Substitutions in a minibinder against ribosomal protein uS8

The target is small ribosomal subunit protein uS8 from Candidatus Woesebacteria.

Target sequence: MSYSNYHIGDTLIRIKNACLAGYDEVKVTNTKSVRSVLDVLKREGFVESVSGVKNEIEVKLKRKKGSLGINDIILVSTPGRRIYIANSDVKSRHGIATLILSTPKGMKSGREAIKLGLGGELIAEVT

Starting binder sequence: SLAERIREMRANLDAMAEFLRLRRQLLLEQKREIERMGGEEAARGQRRYQRLAGVYQRYLQEYRRRERELRRLERELAAQ

The predicted pose of the binder on its target:
Amino acid sequence: MSYSNYHIGDTLIRIKNACLAGYDEVKVTNTKSVRSVLDVLKREGFVESVSGVKNEIEVKLKRKKGSLGINDIILVSTPGRRIYIANSDVKSRHGIATLILSTPKGMKSGREAIKLGLGGELIAEVT
Amino acid sequence: SLAERIREMRANLDAMAEFLRLRRQLLLEQKREIERMGGEEAARGQRRYQRLAGVYQRYLQEYRRRERELRRLERELAAQ
């Protein structure tokens, strides 16, 4: 767990901290899993752009007024305790927070997972 | 309580089993697609399939580990 890095968790924490500090941009580690999570955040309107350079991704955050903004990110799954939820649980949680799920068909938001009839590993909740 | 922990673990495992079942179906579809390919394309597809199958096997092993732990806790509850 410690050596297998928790790049998704670290990325989400860095984004949360950047939002709380009022920064427009944040640099995070460039991995496939991180890119997939960032793609979800972009599709859901929390991230304006994602650009990768070598080992880092530069994330430009979307502003609140006239745009969606991030108020909080709660990590649900961790390397030591992965939480899986069914599609019915995704539906019941929908509308309270934007869910980020690792599904058999890739990284998806709760909205996307509902459309596909999928559950999966609940990565985080974004508000 | 132990009973609440067991209920939560069972729900989690049921959701994980559903995840694994669909993942397996997708792997089988990928394998069938590779059989219709030729040459270097088929070779690349086979390598990707083997990586994804390896990931699936690791998830299945984790599921089985958690299932054994759940059964242990169920026996513990029954002994109370």
């Amino acid at each position: 767990m410690s050596y297998s890095n928790y790049h998704i968790g670290d990325t989400l924490i860095r984004i949360k901290n950047a939002c709380l500090a009022g920064y427009d941009e944040v640099k995070v580690t460039n991995t496939k899993s991180v890119r997939s999570v960032l793609d979800v955040l972009k599709r859901e309107g929390f991230v304006e752009s994602v650009s990768g350079v070598k080992n880092e991704i530069e994330v430009k955050l979307k502003r609140k007024k006239g745009s969606l903004g991030i108020n909080d990110i709660i990590l649900v799954s961790t390397p030591g305790r992965r939480i899986y939820i069914a599609n019915s649980d995704v539906k019941s949680r929908h509308g309270i927070a934007t869910l980020i799920l690792s599904t058999p068909k890739g990284m998806k938001s709760g909205r996307e997972a509902i459309k596909l009839g999928l559950g999966g590993e609940l990565i985080a909740e974004v508000t | 309580s132990l009973a609440e922990r067991i209920r939560e673990m069972r729900a989690n495992l049921d959701a994980m089993a559903e995840f694994l079942r669909l993942r397996r179906q997708l792997l089988l579809e990928q394998k069938r697609e590779i059989e219709r390919m030729g040459g270097e394309e088929a070779a690349r597809g086979q390598r990707r399939y083997q990586r994804l199958a390896g990931v699936y096997q690791r998830y299945l092993q984790e599921y089985r580990r958690r299932e054994r732990e759940l059964r242990r806790l169920e026996r513990e509850l029954a002994a109370q």

All structures, and the effects of every sequence change, are computed predictions rather than measurements.

Round 1 makes A11K in the binder's first helix and Y59H in its second. Neither Ala11 nor Tyr59 has a steady contact with the target. The predicted verdict on binding is an improvement. Lys11 forms a salt bridge with target Asp89, while His59 grazes target Tyr84. The new charge pair is a plausible cause, although the two effects cannot be separated. Both substitutions enter the parent sequence, the best design so far and the basis for the next round.

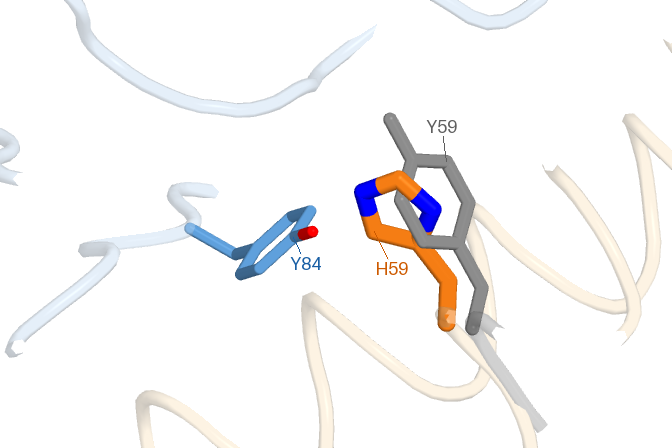
Y59H beside target Tyr84, with the old side chain in gray, the new one in orange and the target in blue. Each close-up shows one of several predicted models, with close polar atoms joined by dashes; the text follows the consensus of the predictions, so the two can differ.

Round 2 combines M16V and R66E. Met16 rests against target Tyr84, and Arg66, in the second helix, hydrogen bonds to the backbone of target Arg82. The pair sharply reduces predicted affinity, and no reliable bound arrangement emerges. Glutamate cannot donate arginine's hydrogen bond, and valine's branched side chain sits poorly in helices, so either could be responsible. The parent sequence stays.

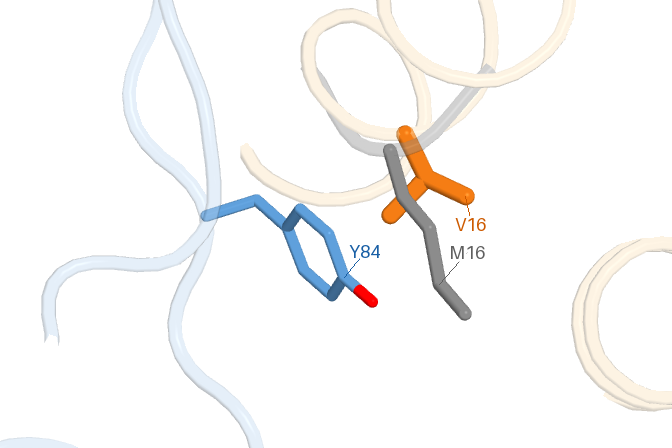
M16V beside target Tyr84.

Round 3 pairs K11A with L22D. Lys11 holds the salt bridge to target Asp89, and Leu22 lies against target Pro104. Predicted binding worsens greatly. The salt bridge disappears, and Asp22 meets target Pro104 and Leu118. Binder Glu18 reaches target Ala86, and His59 hydrogen bonds to target Tyr84, but losing a charge pair while placing a carboxylate against nonpolar groups probably costs more. Neither substitution is kept.

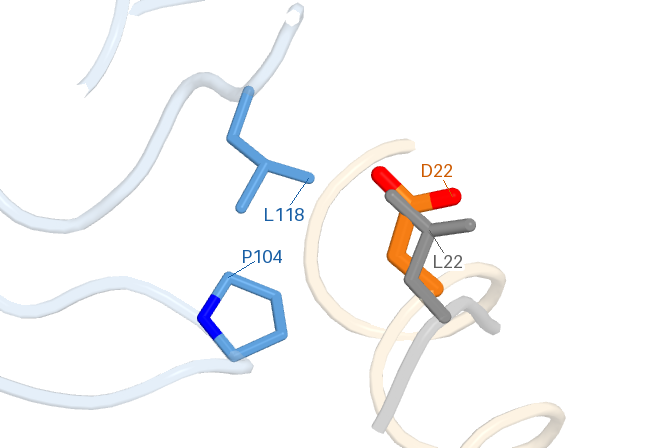
L22D with target Pro104 and Leu118.

Round 4 tests N12E alone. Asn12, in the first helix, hydrogen bonds to the backbone of target Tyr84. Relative to the parent sequence, predicted affinity decreases steeply. Glu12 still bonds to that backbone, and His59 gains a hydrogen bond to the same tyrosine, so the contacts do not explain the drop. Perhaps a short, neutral amide, able to both donate and accept hydrogen bonds, suits this strand better than a longer acid. Asn12 stays.

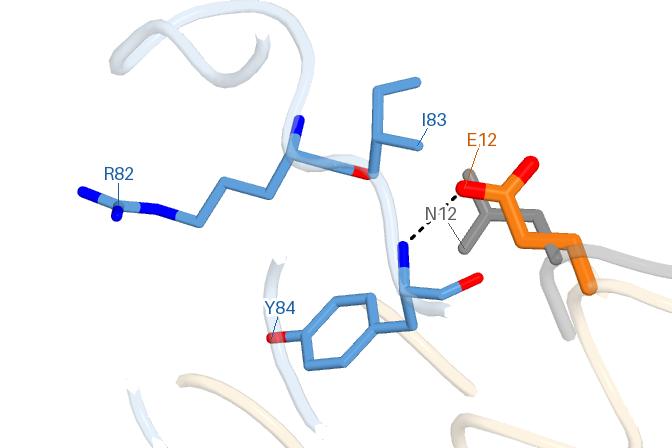
N12E with target Arg82, Ile83 and Tyr84.

Round 5 brings together N12I, L26Q and R66M. Asn12 and Arg66 bond to the target backbone at Tyr84 and Arg82, and Leu26 leans on target Pro104. With these in place, the binder is predicted to fall far short of the parent sequence, and it has no dependable placement on the target. Two hydrogen-bonding side chains become nonpolar while a nonpolar one becomes polar, and any of these could hurt. All three are discarded.

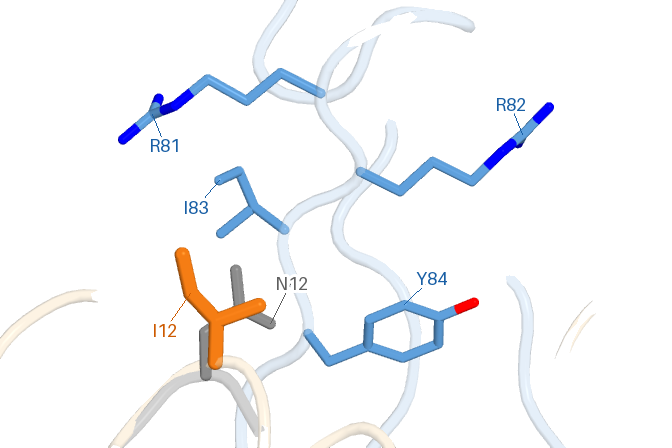
N12I, laid onto the earlier design's pose, with target Arg81, Arg82, Ile83 and Tyr84.

Round 6 makes L22F, R23I and L26Y, all in the first helix around target Pro104. The leucines touch the proline, and Arg23 hydrogen bonds to its backbone. The set is likely a setback for predicted binding. Phe22 spans target Pro104 and Leu118, Ile23 swaps the hydrogen bond for nonpolar contact, and Tyr26 only brushes the proline. Binder Glu18 and His59 also gain contacts. The larger rings may fit this loop poorly, but no single cause is isolated. The parent sequence is unchanged.

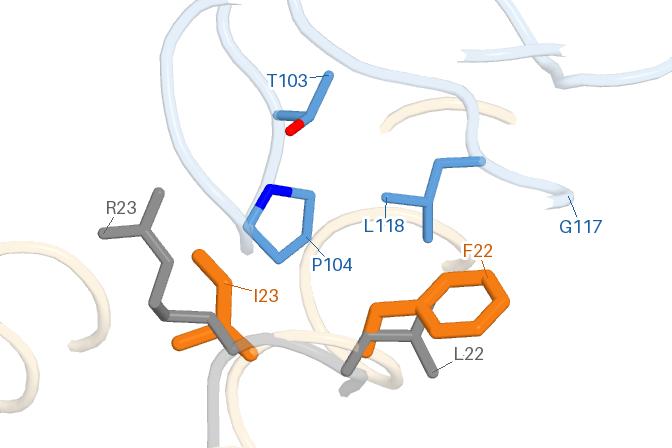
L22F and R23I with target Thr103, Pro104, Gly117 and Leu118.

Round 7 combines N12E and R66M, replacing the side chains that bond to the backbone of target Tyr84 and Arg82. The computed verdict is much weaker binding, with no convincing complex. N12E is already damaging alone, so this says little about methionine at position 66. Both are dropped.

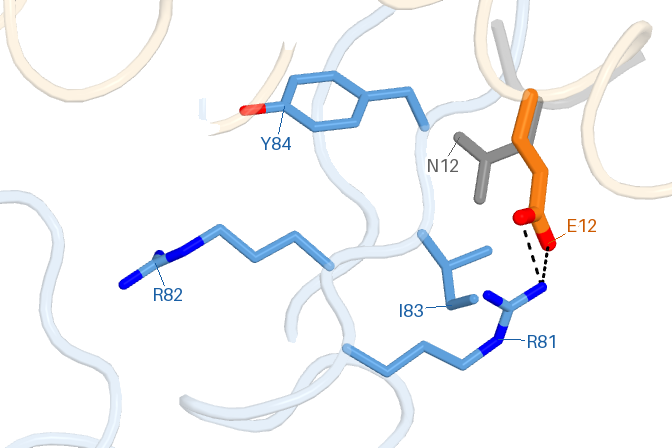
N12E with target Arg81, Arg82, Ile83 and Tyr84.

Round 8 introduces F19W, L22F and R51K. Phe19, in the first helix, nestles against target Tyr84, Thr103 and Pro104, and Leu22 touches that proline too. Arg51, in the second helix, lies near the like charge of target Lys32. The substitutions reduce predicted affinity. Trp19 keeps the old contacts and adds a hydrogen bond to the backbone of target Ser102, Phe22 adds target Leu118, and His59 engages target Tyr84. Lys51 leaves the like charges together. The added contacts do not account for the loss, though two enlarged neighbors may crowd the site. None is retained.

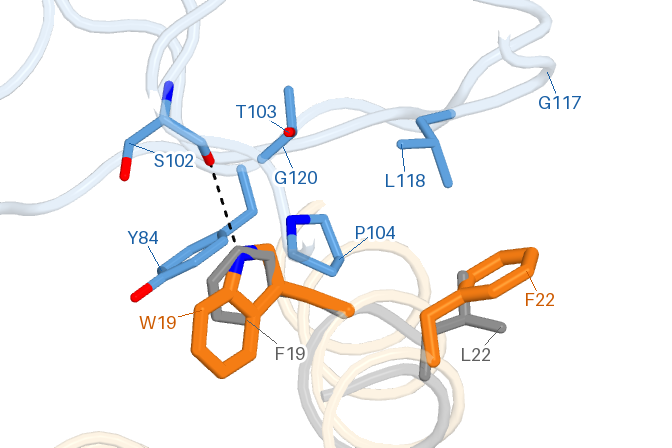
F19W and L22F with target Tyr84, Ser102, Thr103, Pro104 and Leu118.

Round 9 makes F19I, R23F and L26W. All three original residues meet target Pro104, Arg23 through a backbone hydrogen bond, and Phe19 also touches target Tyr84 and Thr103. Modelled binding worsens severely, leaving no trustworthy bound structure. Losing the flat ring at 19 or adding bulk at 26 could be the cause, but the effects are entangled. The parent sequence stands.

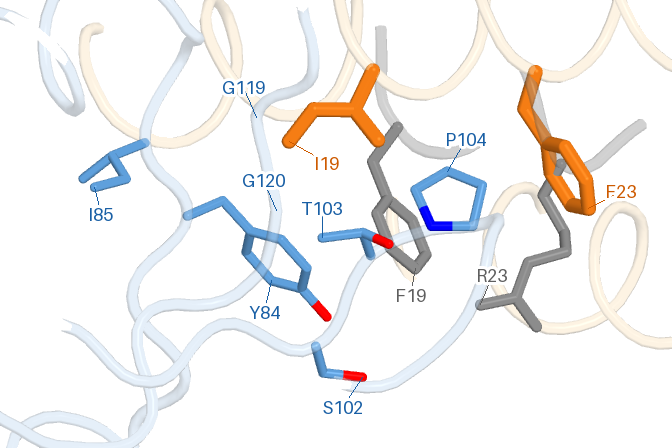
F19I and R23F with target residues including Tyr84, Thr103 and Pro104.

Round 10 combines I6V, M16A and R23F in the first helix. Ile6 has no lasting target contact, Met16 lies against target Tyr84, and Arg23 bonds to the backbone of target Pro104. Predicted affinity increases over the parent sequence. Val6 remains off the interface, Ala16 still touches the tyrosine, and Phe23 rests on the proline, which Leu22 now leaves. Binder His59 both contacts and hydrogen bonds to target Tyr84, and Glu62 meets target Arg82. Aromatic rings pair well with proline, and a smaller residue at 16 may let the second helix approach, though neither effect is isolated. All three are carried forward.

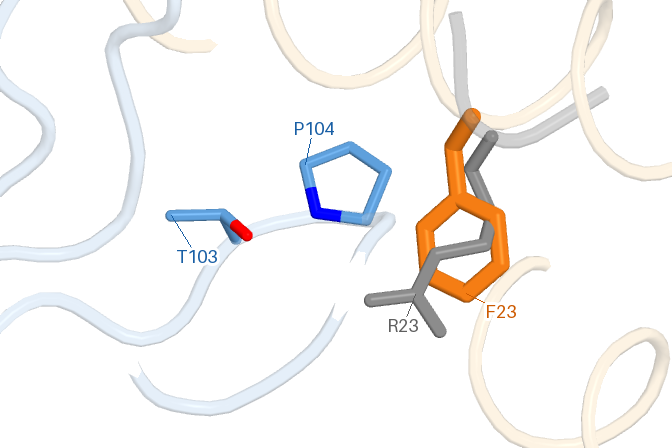
R23F with target Thr103 and Pro104.

Round 11 tries A15V, F23L and H59N. Ala15, in the first helix, sits against target Tyr84, Ile85 and Ala86, and Phe23 covers target Pro104. His59 touches target Arg82 and Tyr84 and hydrogen bonds to the latter. The resulting binder is predicted to underperform the parent sequence by a wide margin and finds no credible docking position. Extra bulk at 15 or the loss of either ring might explain this. None is adopted.

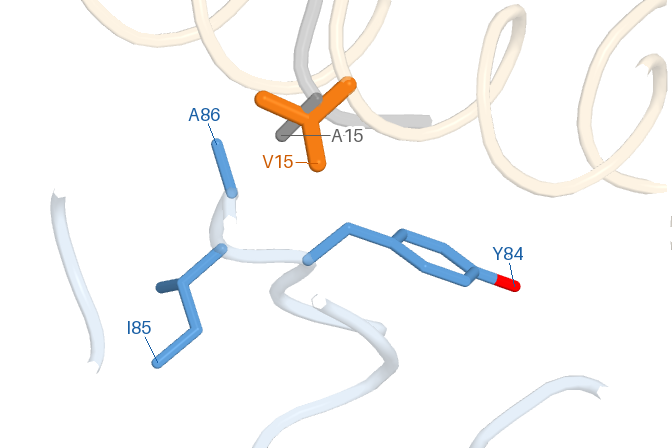
A15V with target Tyr84, Ile85 and Ala86.

Round 12 pairs A15L with R66L. Ala15 lies against target residues 84 to 86, and Arg66 bonds to the backbone of target Arg82. The pair is likely a step backward in predicted affinity. Leu15 keeps target Tyr84 and Ala86 but loses Ile85. Leu66 makes no hydrogen bond and scarcely reaches target Arg82, while Asn12 gains contact with target Ile83. A larger residue at 15 may hold the helix off the strand, though the lost bond could also matter. The parent sequence remains.

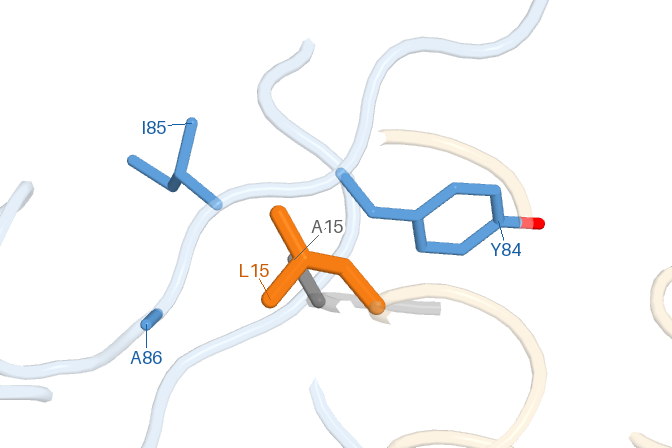
A15L with target Tyr84, Ile85 and Ala86.

Round 13 makes L52K in the second helix, where Leu52 has no consistent target contact. The predicted verdict is improved binding. Lys52 makes no steady contact either, although Leu22 returns to target Pro104. The contacts give no direct explanation, and the effect may be indirect. L52K joins the parent sequence.

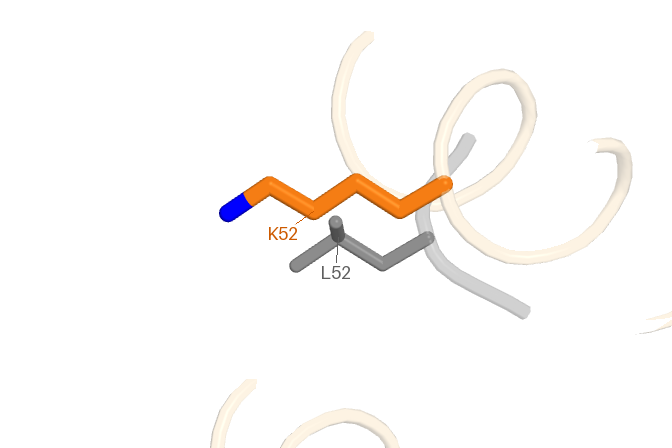
L52K, with no target residue close enough to be drawn.

Round 14 tests F19H. Phe19 now touches target Tyr84, Thr103, Pro104 and Gly120. The substitution strongly reduces expected affinity. His19 keeps the first three contacts but loses Gly120. Elsewhere, His59 no longer packs against target Tyr84, and Arg66 loses its bond to target Arg82. A smaller, more polar ring probably fills this site less well, unsettling the second helix too. Phe19 is retained.

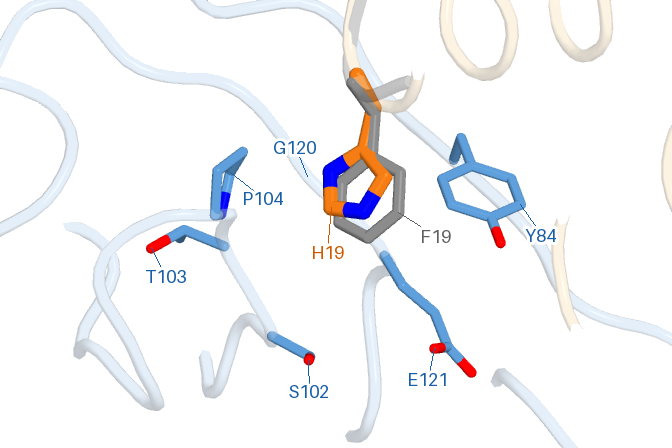
F19H with target residues including Tyr84, Thr103, Pro104 and Gly120.

Round 15 makes A16M, restoring the starting residue where Ala16 touches target Tyr84. Predicted binding worsens. Met16 still meets the tyrosine, but Leu22 loses target Pro104, and His59 and Glu62 both lose their packing against target Arg82. This single reversal supports a contribution from M16A in round 10, probably because alanine allows a closer fit. Ala16 stays.

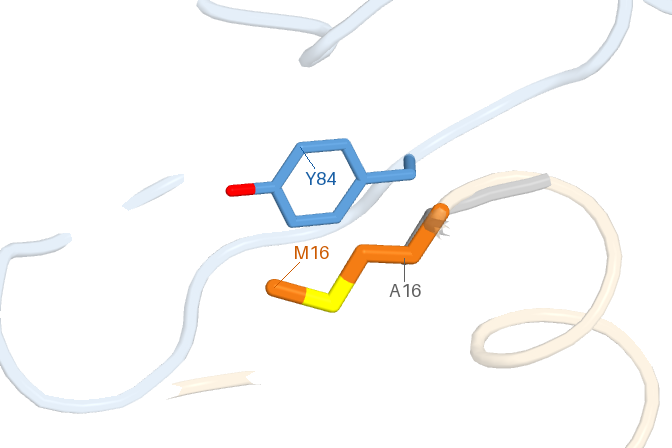
A16M beside target Tyr84.

Round 16 makes L22N, where Leu22 rests on target Pro104. Against the parent sequence, computed affinity increases. Asn22 contacts target Leu118 instead. Binder Ala15 and Glu18 gain contact with target Ala86, and Glu18 hydrogen bonds to the backbone of target Asn87. A compact, neutral side chain may let the helix settle without aspartate's charge or phenylalanine's bulk. The Glu18 contacts also appear in less successful variants, so they are not a sufficient explanation. L22N is kept.

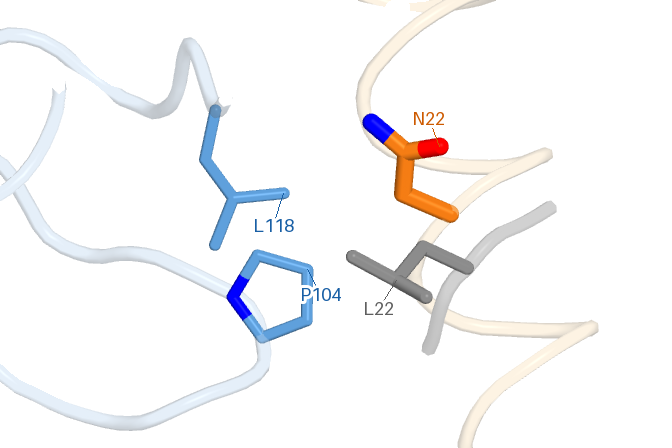
L22N with target Pro104 and Leu118.

The best design overall comes from round 16 and carries I6V, A11K, M16A, L22N, R23F, L52K and Y59H. It is predicted to bind far better than the starting design, with a confidently modelled interface.

Final binder sequence: SLAERVREMRKNLDAAAEFLRNFRQLLLEQKREIERMGGEEAARGQRRYQRKAGVYQRHLQEYRRRERELRRLERELAAQ

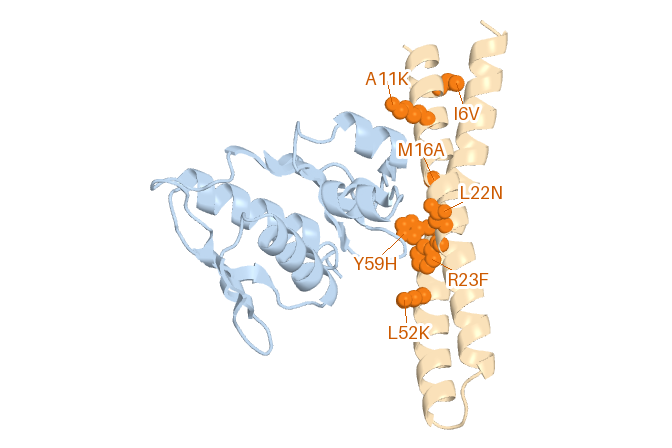
The whole final complex, with the target in pale blue, the binder in pale orange and side chains that differ from the start as orange spheres.

The predictions favor a binder that fits closely around target Tyr84 and Pro104. Single substitutions give the clearest guidance: asparagine at binder position 12 to bond with the backbone of target Arg82 and Tyr84, alanine at 16 beside the tyrosine, phenylalanine at 19 between the tyrosine and proline, and asparagine at 22 by target Leu118. Lysine at 52 is also favored, without an evident contact.

Combined substitutions suggest, less certainly, Lys11 opposite target Asp89, a small Ala15 against the strand, Phe23 and Leu26 on target Pro104, and His59 against target Arg82 and Tyr84. The final model also has Glu18 bonded to the backbone of target Asn87 and Glu62 in a salt bridge with target Arg82, though neither is varied. Every variant replacing Arg66 fares worse, but it is never changed alone and has no steady contact in the final model.

The predictions argue against glutamate at 12, methionine at 16 and histidine at 19, and more tentatively against added bulk at 15, 22 or 26 and an acid at 22. They favor a snug fit with suitable chemistry over simply adding contacts.